Designing a minibinder against peptidyl-tRNA hydrolase

This site on peptidyl-tRNA hydrolase posed a problem of mixed chemistry. Its helices placed hydrophobic side chains beside charged and polar ones, next to a proline-rich loop. A binder had to cover the greasy surface without depriving polar groups of their hydrogen bonds.

The target sequence was: MGIRSFIHRLTAPPIKEHVPAGNYKLAIVVNNALKMKKGKIAAQVGHGAVSATLASSPALLDAWFSSGQAKICLKGDSDEHLLELKKKAEQSGLPAVKIRDAGRTQIPAGSLTIVAIGPALKEDLETITGDLKLL

The starting design, a helical minibinder of 82 residues, was: SAFTRRIRRYLNRILAALRNGDDERAMRIMIEMMAQVRAEAARRGDPKVTVQMFNLVRAQLFEMVDAVEAGDENFEVDIEFQ

This is the structural model for those sequences.
């Protein structure tokens, strides 16, 4: 059994999660300060979506998939801004993951490219990312 | 908090094991850590807090595995419980 499958099984909550009805989305905040070209942005957004999916509970995934697996890509201003958003999301009980690039193309290794917040209700996401512009 | 510091110590041990390519050791330490997380969640007695605690740890572990596979030597454990 691979390590990711092991982690997913080991960290499953021991209780059934209650998930309110509503429109669920994934907010993908791109670090605009890095000036990544379109292809790199697309790859990093993909990485963020996969990482957020793997980190999500089955109940949240069911809700998000039932809502059409919606994703919104947004502009973040800097490393500090993305980390602040992640912290605020976690303090509000929302899932959040960050992506650091391997340094294979365009930007230095370890660059913070993405913070993905959710899946979560649209209105809960707006309390964290509502002021951000679309990518 | 003392719980956050305890879990960060486990996560740092897991990170070190993963960096050494010792996945079996990393998994054993993960099992020990999750026993502590389950016990603390049970003491707090709130289902929402339980789900939040498990989700935080799962996210941190996946970020850690991703960082190790990417060769990110600057990765740092970044988890906080209430």
């Amino acid at each position: 059994m691979g390590i990711r499958s092991f982690i997913h099984r080991l960290t499953a909550p021991p209780i059934k999660e209650h998930v309110p009805a509503g429109n669920y989305k994934l907010a993908i905040v791109v670090n605009n300060a890095l000036k990544m070209k379109k292809g790199k942005i697309a790859a990093q957004v993909g990485h963020g979506a996969v990482s957020a999916t793997l980190a999500s509970s089955p109940a949240l995934l069911d809700a998000w998939f039932s809502s059409g697996q919606a994703k919104i890509c947004l502009k973040g201003d800097s490393d500090e801004h993305l980390l602040e958003l992640k912290k605020k999301a976690e303090q509000s009980g929302l899932p959040a993951v960050k992506i650091r690039d391997a340094g294979r193309t365009q930007i230095p290794a370890g660059s913070l490219t993405i913070v993905a917040i959710g899946p979560a209700l649209k209105e809960d996401l707006e309390t964290i990312t509502g002021d951000l512009k679309l990518l | 908090s003392a719980f956050t510091r305890r879990i960060r110590r486990y996560l740092n041990r897991i990170l070190a094991a993963l960096r050494n390519g010792d996945d079996e050791r990393a998994m054993r330490i993960m099992i020990e850590m999750m026993a502590q997380v389950r016990a603390e969640a049970a003491r707090r007695g709130d289902p929402k807090v339980t789900v939040q605690m498990f989700n935080l740890v799962r996210a941190q572990l996946f970020e850690m595995v991703d960082a190790v596979e990417a060769g990110d030597e600057n990765f740092e454990v970044d988890i906080e419980f209430q």

All structures and changes in binding described here were computed, and none was checked by experiment.

1. The first mutant combined Asn55Tyr and Asp66Trp on the binder's third helix. Asn55 had only grazed the target, while Asp66 had a salt bridge with target Arg4 and a hydrogen bond to Ser51. Predicted binding was essentially unchanged, and the starting design stayed. Tyr55 hydrogen-bonded to target Glu17, and Trp66 lay against target Ser51, Leu54 and Val97, perhaps merely offsetting the lost polar contacts.

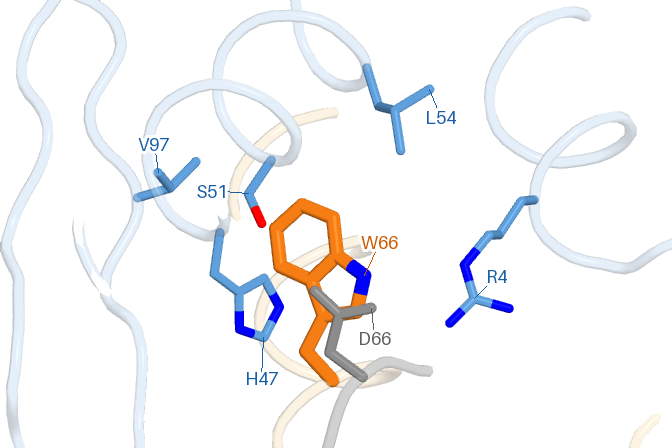
Asp66Trp is shown with the old side chain gray, the new one orange, and target residues including Arg4, Ser51 and Leu54 blue. Only one of the repeated predictions is pictured each time, with dashes for its possible hydrogen bonds; the text goes by what most predictions agree on, which may be fewer bonds.

2. Met27Phe changed a second-helix residue that touched target Ile3 and Phe6, and Asp78Glu changed a loop residue paired with target Lys98. The pair was expected neither to help nor to hurt, and was dropped. Phe27 covered the same residues, and Glu78 added a salt bridge to target Arg100, possibly too exposed to contribute much.

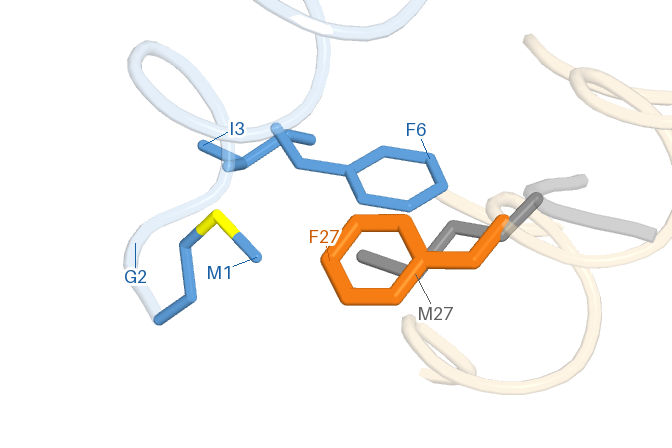
Met27Phe is shown beside target Ile3 and Phe6.

3. Met30Glu and Arg58Asn came together. On the second helix, Met30 had rested against target Ile3, Phe6 and Ile7; on the third, Arg58 had hydrogen-bonded to the target backbone at Thr11 and Ala55. The mutant was predicted to weaken binding severely and was discarded. It could not be placed reliably on the target. Charge in a hydrophobic patch, loss of arginine's reach, or both could have been responsible.

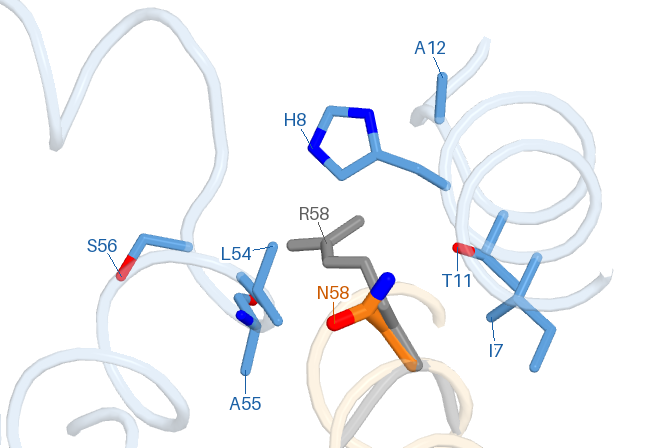
Arg58Asn is laid onto the earlier design's pose, near target His8, Thr11 and Ala55.

4. Met27Tyr and Arg38Asp both lay on the second helix, where Met27 met target Ile3 and Phe6 and Arg38 brushed target Leu10. Expected affinity hardly moved, so neither was kept. Tyr27 retained methionine's partners, suggesting that various large side chains could serve there, while Asp38 only skimmed target Pro14.

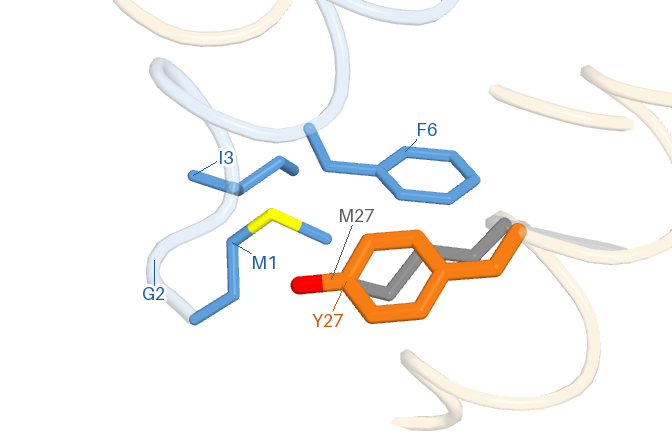
Met27Tyr is shown with target Ile3 and Phe6.

5. Pro47Glu and Leu56Thr altered third-helix residues that contacted target Ile15 and Glu90, respectively. In silico the mutant roughly matched the starting design, which remained in place. Glu47 still leaned on target Ile15, whereas Thr56 had no lasting partner, so the leucine contact seemed dispensable.

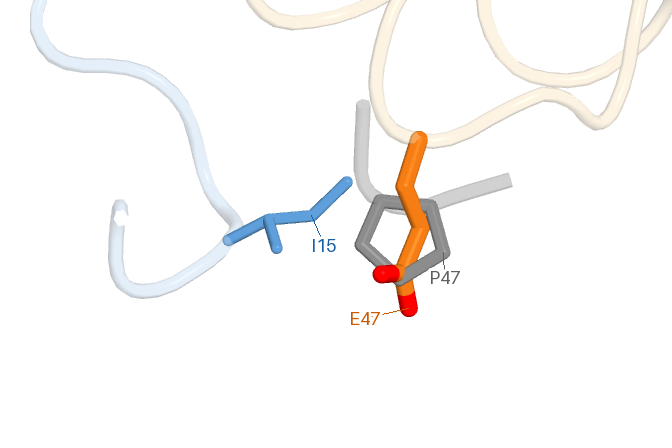
Pro47Glu is shown next to target Ile15.

6. Arg38Glu reversed the charge of a binder residue that scarcely reached target Leu10. No real change in binding was predicted, and it was not retained. Glu38 only grazed target Pro14, so the position was probably too peripheral for charge to matter.

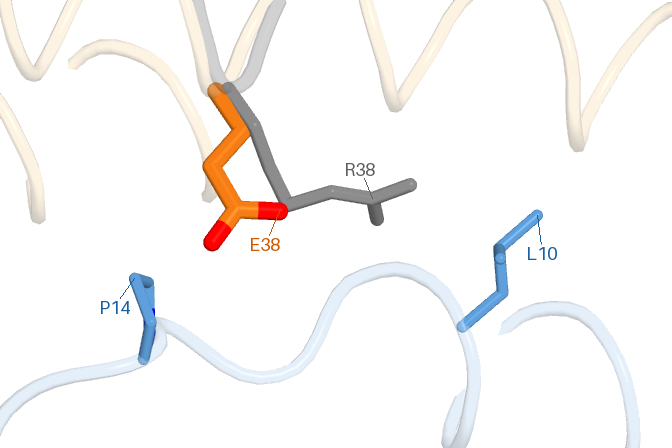
Arg38Glu is shown with target Leu10 and Pro14.

7. Phe54Tyr added a hydroxyl to a third-helix ring lying along target Thr11, Ala12, Pro13 and Pro14. The mutation was expected to leave affinity much as it was, and phenylalanine stayed. Tyrosine covered the same stretch, implying that the ring did the work in both.

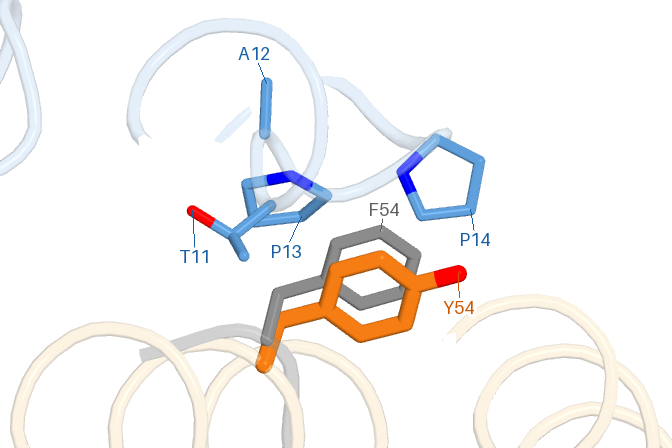
Phe54Tyr is shown along target Thr11 through Pro14.

8. Phe62Gln replaced a third-helix ring that touched target Arg4, Ile7, His8, Leu54 and Ala55. Predicted binding held level, and the mutation was set aside. Glutamine contacted fewer residues but hydrogen-bonded to the backbone of target Arg4, which may have compensated.

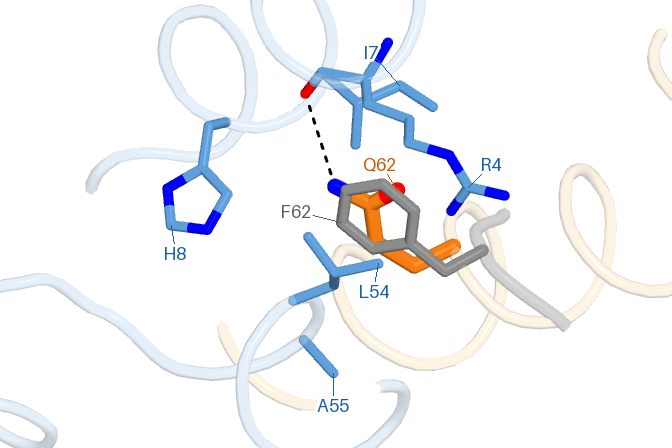
Phe62Gln is shown among target Arg4, Ile7, His8 and Leu54.

9. Ala59Met enlarged a third-helix residue just within reach of target Ala55, Ala96 and Val97, while Phe62Leu removed the ring beside target Arg4 and Ile7. The mutant performed like the starting design in silico and was not adopted. Met59 settled against target Ala55, Pro95 and Ala96, and Leu62 kept most of the ring's partners. Binder Arg58 lost a hydrogen bond, so gains and losses may have cancelled.

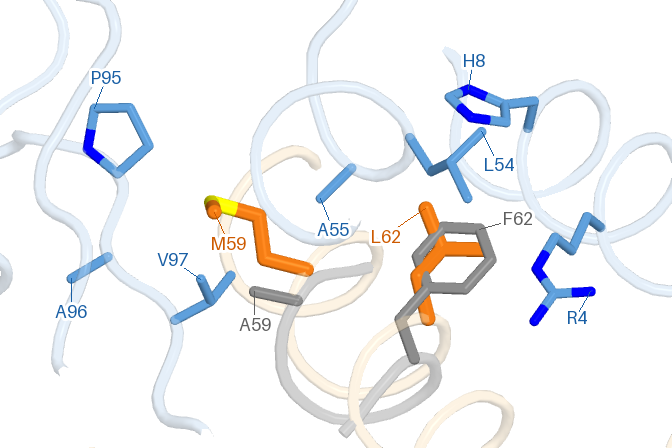
Phe62Leu and Ala59Met are shown with target Arg4, His8, Ala55, Pro95 and Ala96.

10. Phe62Glu put a charge where the ring had met target Arg4, Ile7 and His8, and Asp72Ala trimmed a loop residue that skimmed target Arg100 and Gly110. Neither was carried forward, as expected affinity stayed about the same. The binder shifted, Glu62 hydrogen-bonded to target His8, and Ala72 made no stable contact. Binder position 62 appeared tolerant of quite different chemistry.

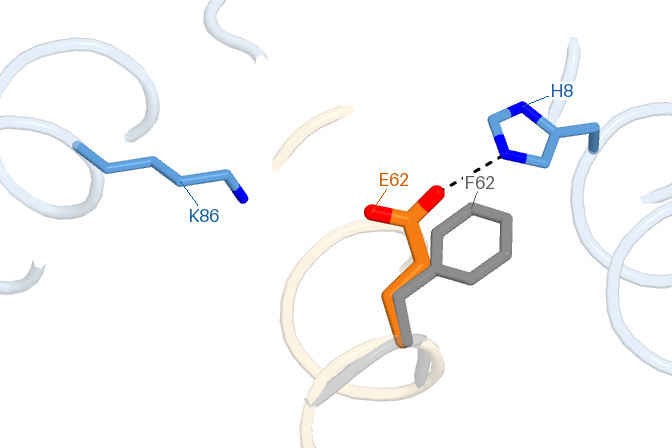
Phe62Glu is shown with target His8 and Lys86, the old binder laid onto the new pose.

11. Asn55His changed a third-helix residue that only brushed target Pro13, Glu17 and Ser57. It was predicted to strengthen binding, and this mutant became the best design so far. In a shifted pose, His55 hydrogen-bonded to target Asp62 and rested against Phe65 and Ser66. Binder Lys48 gained hydrogen bonds to the target backbone at Leu54 and Ser56, while binder Val51 left target Ile15 and Glu17. The imidazole, able both to pack and to donate a hydrogen bond, plausibly stabilized this new seating.

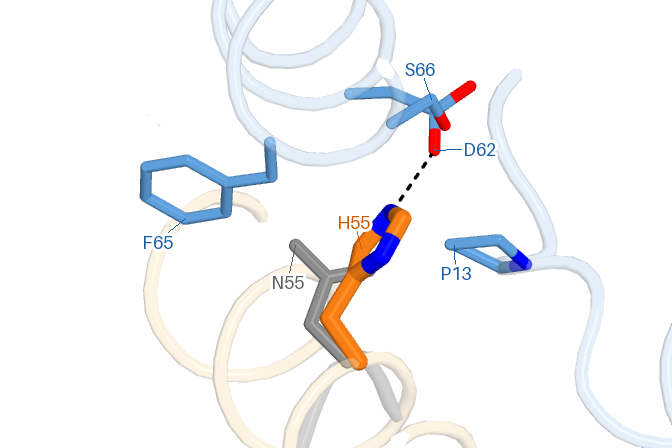
Asn55His is shown with target Asp62, Phe65 and Ser66, the old binder laid onto the new pose.

12. His55Leu substituted an aliphatic side chain for the ring that engaged target Asp62, Phe65 and Ser66. It was expected to reduce affinity, so histidine stayed. Leu55 lay against target Pro13 and Ser57 instead, and binder Lys48 lost its bond to target Ser56. Hydrophobic bulk apparently could not replace the link to the carboxylate.

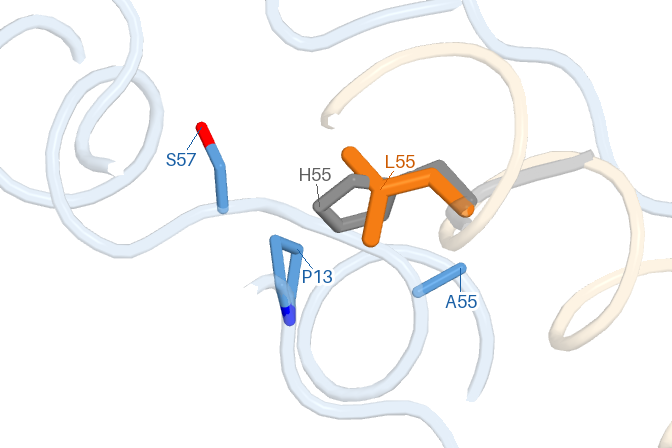
His55Leu is shown near target Pro13 and Ser57, the old binder laid onto the new pose.

13. Val51Leu was paired with Glu69Ser on the third helix. Val51 had nestled among target Pro13, Pro58, Leu61, Asp62 and Phe65, and Glu69 had formed a salt bridge with target Arg4. The mutant underperformed the best design so far in silico and was dropped. The binder moved, leaving Leu51 on target Pro13 and Ile15 and breaking binder Lys48's bonds to the target backbone; Ser69 hardly reached target Arg4. Leucine may have been too large, though the missing salt bridge could also explain the result.

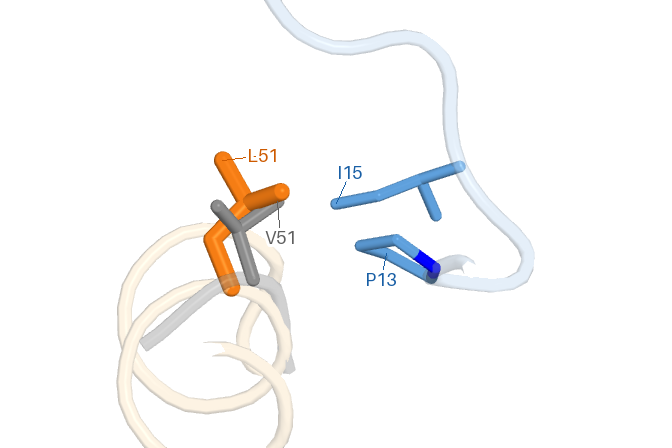
Val51Leu is shown with target Pro13 and Ile15, the old binder laid onto the new pose.

14. His55Trp enlarged the ring bonded to target Asp62, and Val65Lys lengthened a third-helix residue that grazed target Ile3, Arg4 and Ile7. Together they were expected to hurt, and were rejected. Trp55 touched target Phe65 and hydrogen-bonded to its backbone rather than to Asp62, while Lys65 lay against target Ile3 and Arg4. Either the lost carboxylate partner or a positive charge beside arginine could have been costly.

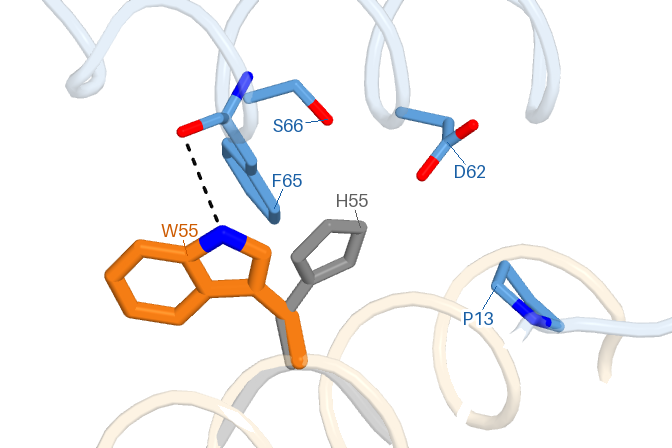
His55Trp is shown with target Asp62, Phe65 and Ser66.

15. Pro47Glu and Phe62Leu were combined on the His55 design, where Pro47 touched target Pro58 and Phe62 touched target Arg4 and Ile7. The pair was expected to enhance affinity and gave the new best design so far. Glu47 kept target Pro58, added Ile15 and hydrogen-bonded to the Lys16 backbone, while Leu62 retained the ring's partners. Each mutation had appeared in a neutral pair earlier, so the altered pose may have made the backbone bond possible, but neither could be credited alone.

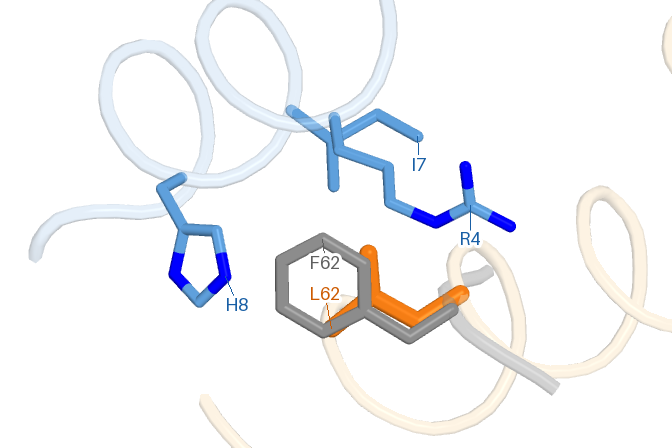
Phe62Leu is shown beside target Arg4, Ile7 and His8.

16. Arg9Glu reversed a first-helix charge with no stable target contact, and His55Leu removed the ring facing target Asp62, Phe65 and Ser66. Binding was predicted to weaken sharply, and neither was kept. The pose shifted, Leu55 merely skimmed target Gly93, and binder Glu47 and Lys48 each lost a bond to the target backbone. This fitted the earlier leucine result, although an indirect effect of Arg9Glu could not be excluded.

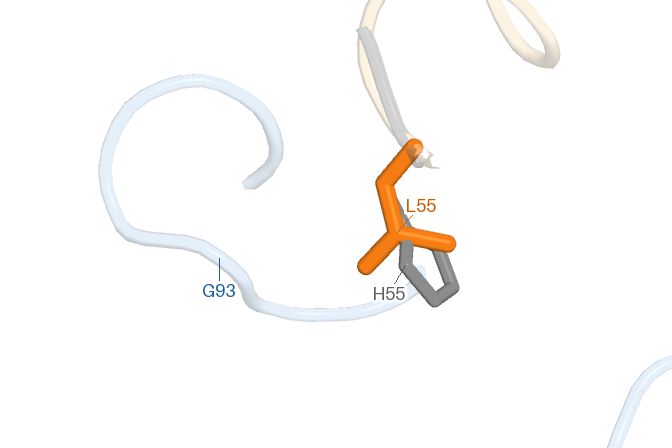
His55Leu is shown near target Gly93, the old binder laid onto the new pose.

17. Arg58Gly removed a side chain that lay against target His8 and Thr11, hydrogen-bonding to the former's backbone and to the latter. The mutant underperformed by a wide margin in silico, so arginine stayed. Gly58 scarcely reached target Ile7 and Thr11. The lost bonds and packing were the likely cause, and glycine may also have loosened the third helix.

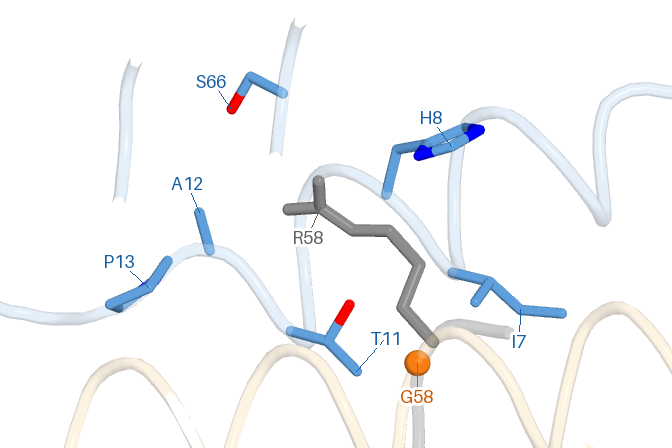
Arg58Gly is shown with target Ile7, His8 and Thr11.

The best design overall carried Pro47Glu, Asn55His and Phe62Leu, and far outperformed the starting design in silico, with a confidently modelled interface.

Its sequence was: SAFTRRIRRYLNRILAALRNGDDERAMRIMIEMMAQVRAEAARRGDEKVTVQMFHLVRAQLLEMVDAVEAGDENFEVDIEFQ

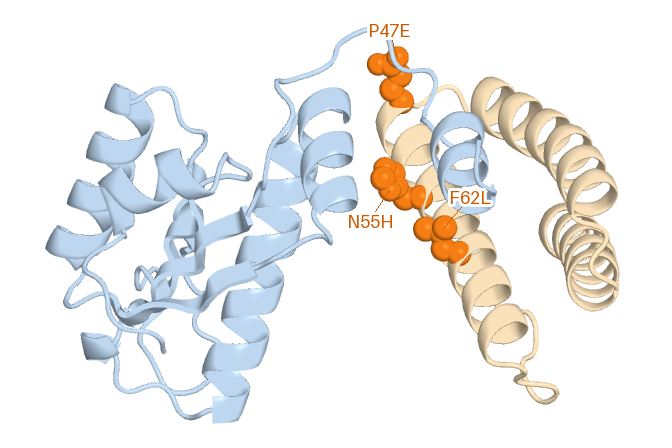
The whole final complex is shown with the target pale blue, the binder pale orange, and the side chains changed by Pro47Glu, Asn55His and Phe62Leu as orange spheres.

The predictions favored hydrophobic cover combined with well-placed hydrogen bonds. Binder Met27, Met30, Ile31, Met34 and Leu61 covered target Ile3, Phe6, Ile7 and Leu10, an aromatic ring at binder position 54 lay along the proline-rich loop, and compact Val51 fitted between that loop and target Leu61 and Phe65. The clearest preferences were histidine at binder position 55, facing target Asp62, and arginine at 58, reaching target His8 and Thr11. Binder Glu47 and Lys48 bonded to the target backbone, and binder Asp66 and Glu69 paired with target Arg4. Binder positions 27, 38 and 62 tolerated variety, at least in the starting pose. The predictions argued against leucine at 55 and glycine at 58 and, less certainly because the mutations came in pairs, against charge at 30, extra bulk at 51 or 55, lysine at 65 and loss of the acid at 69.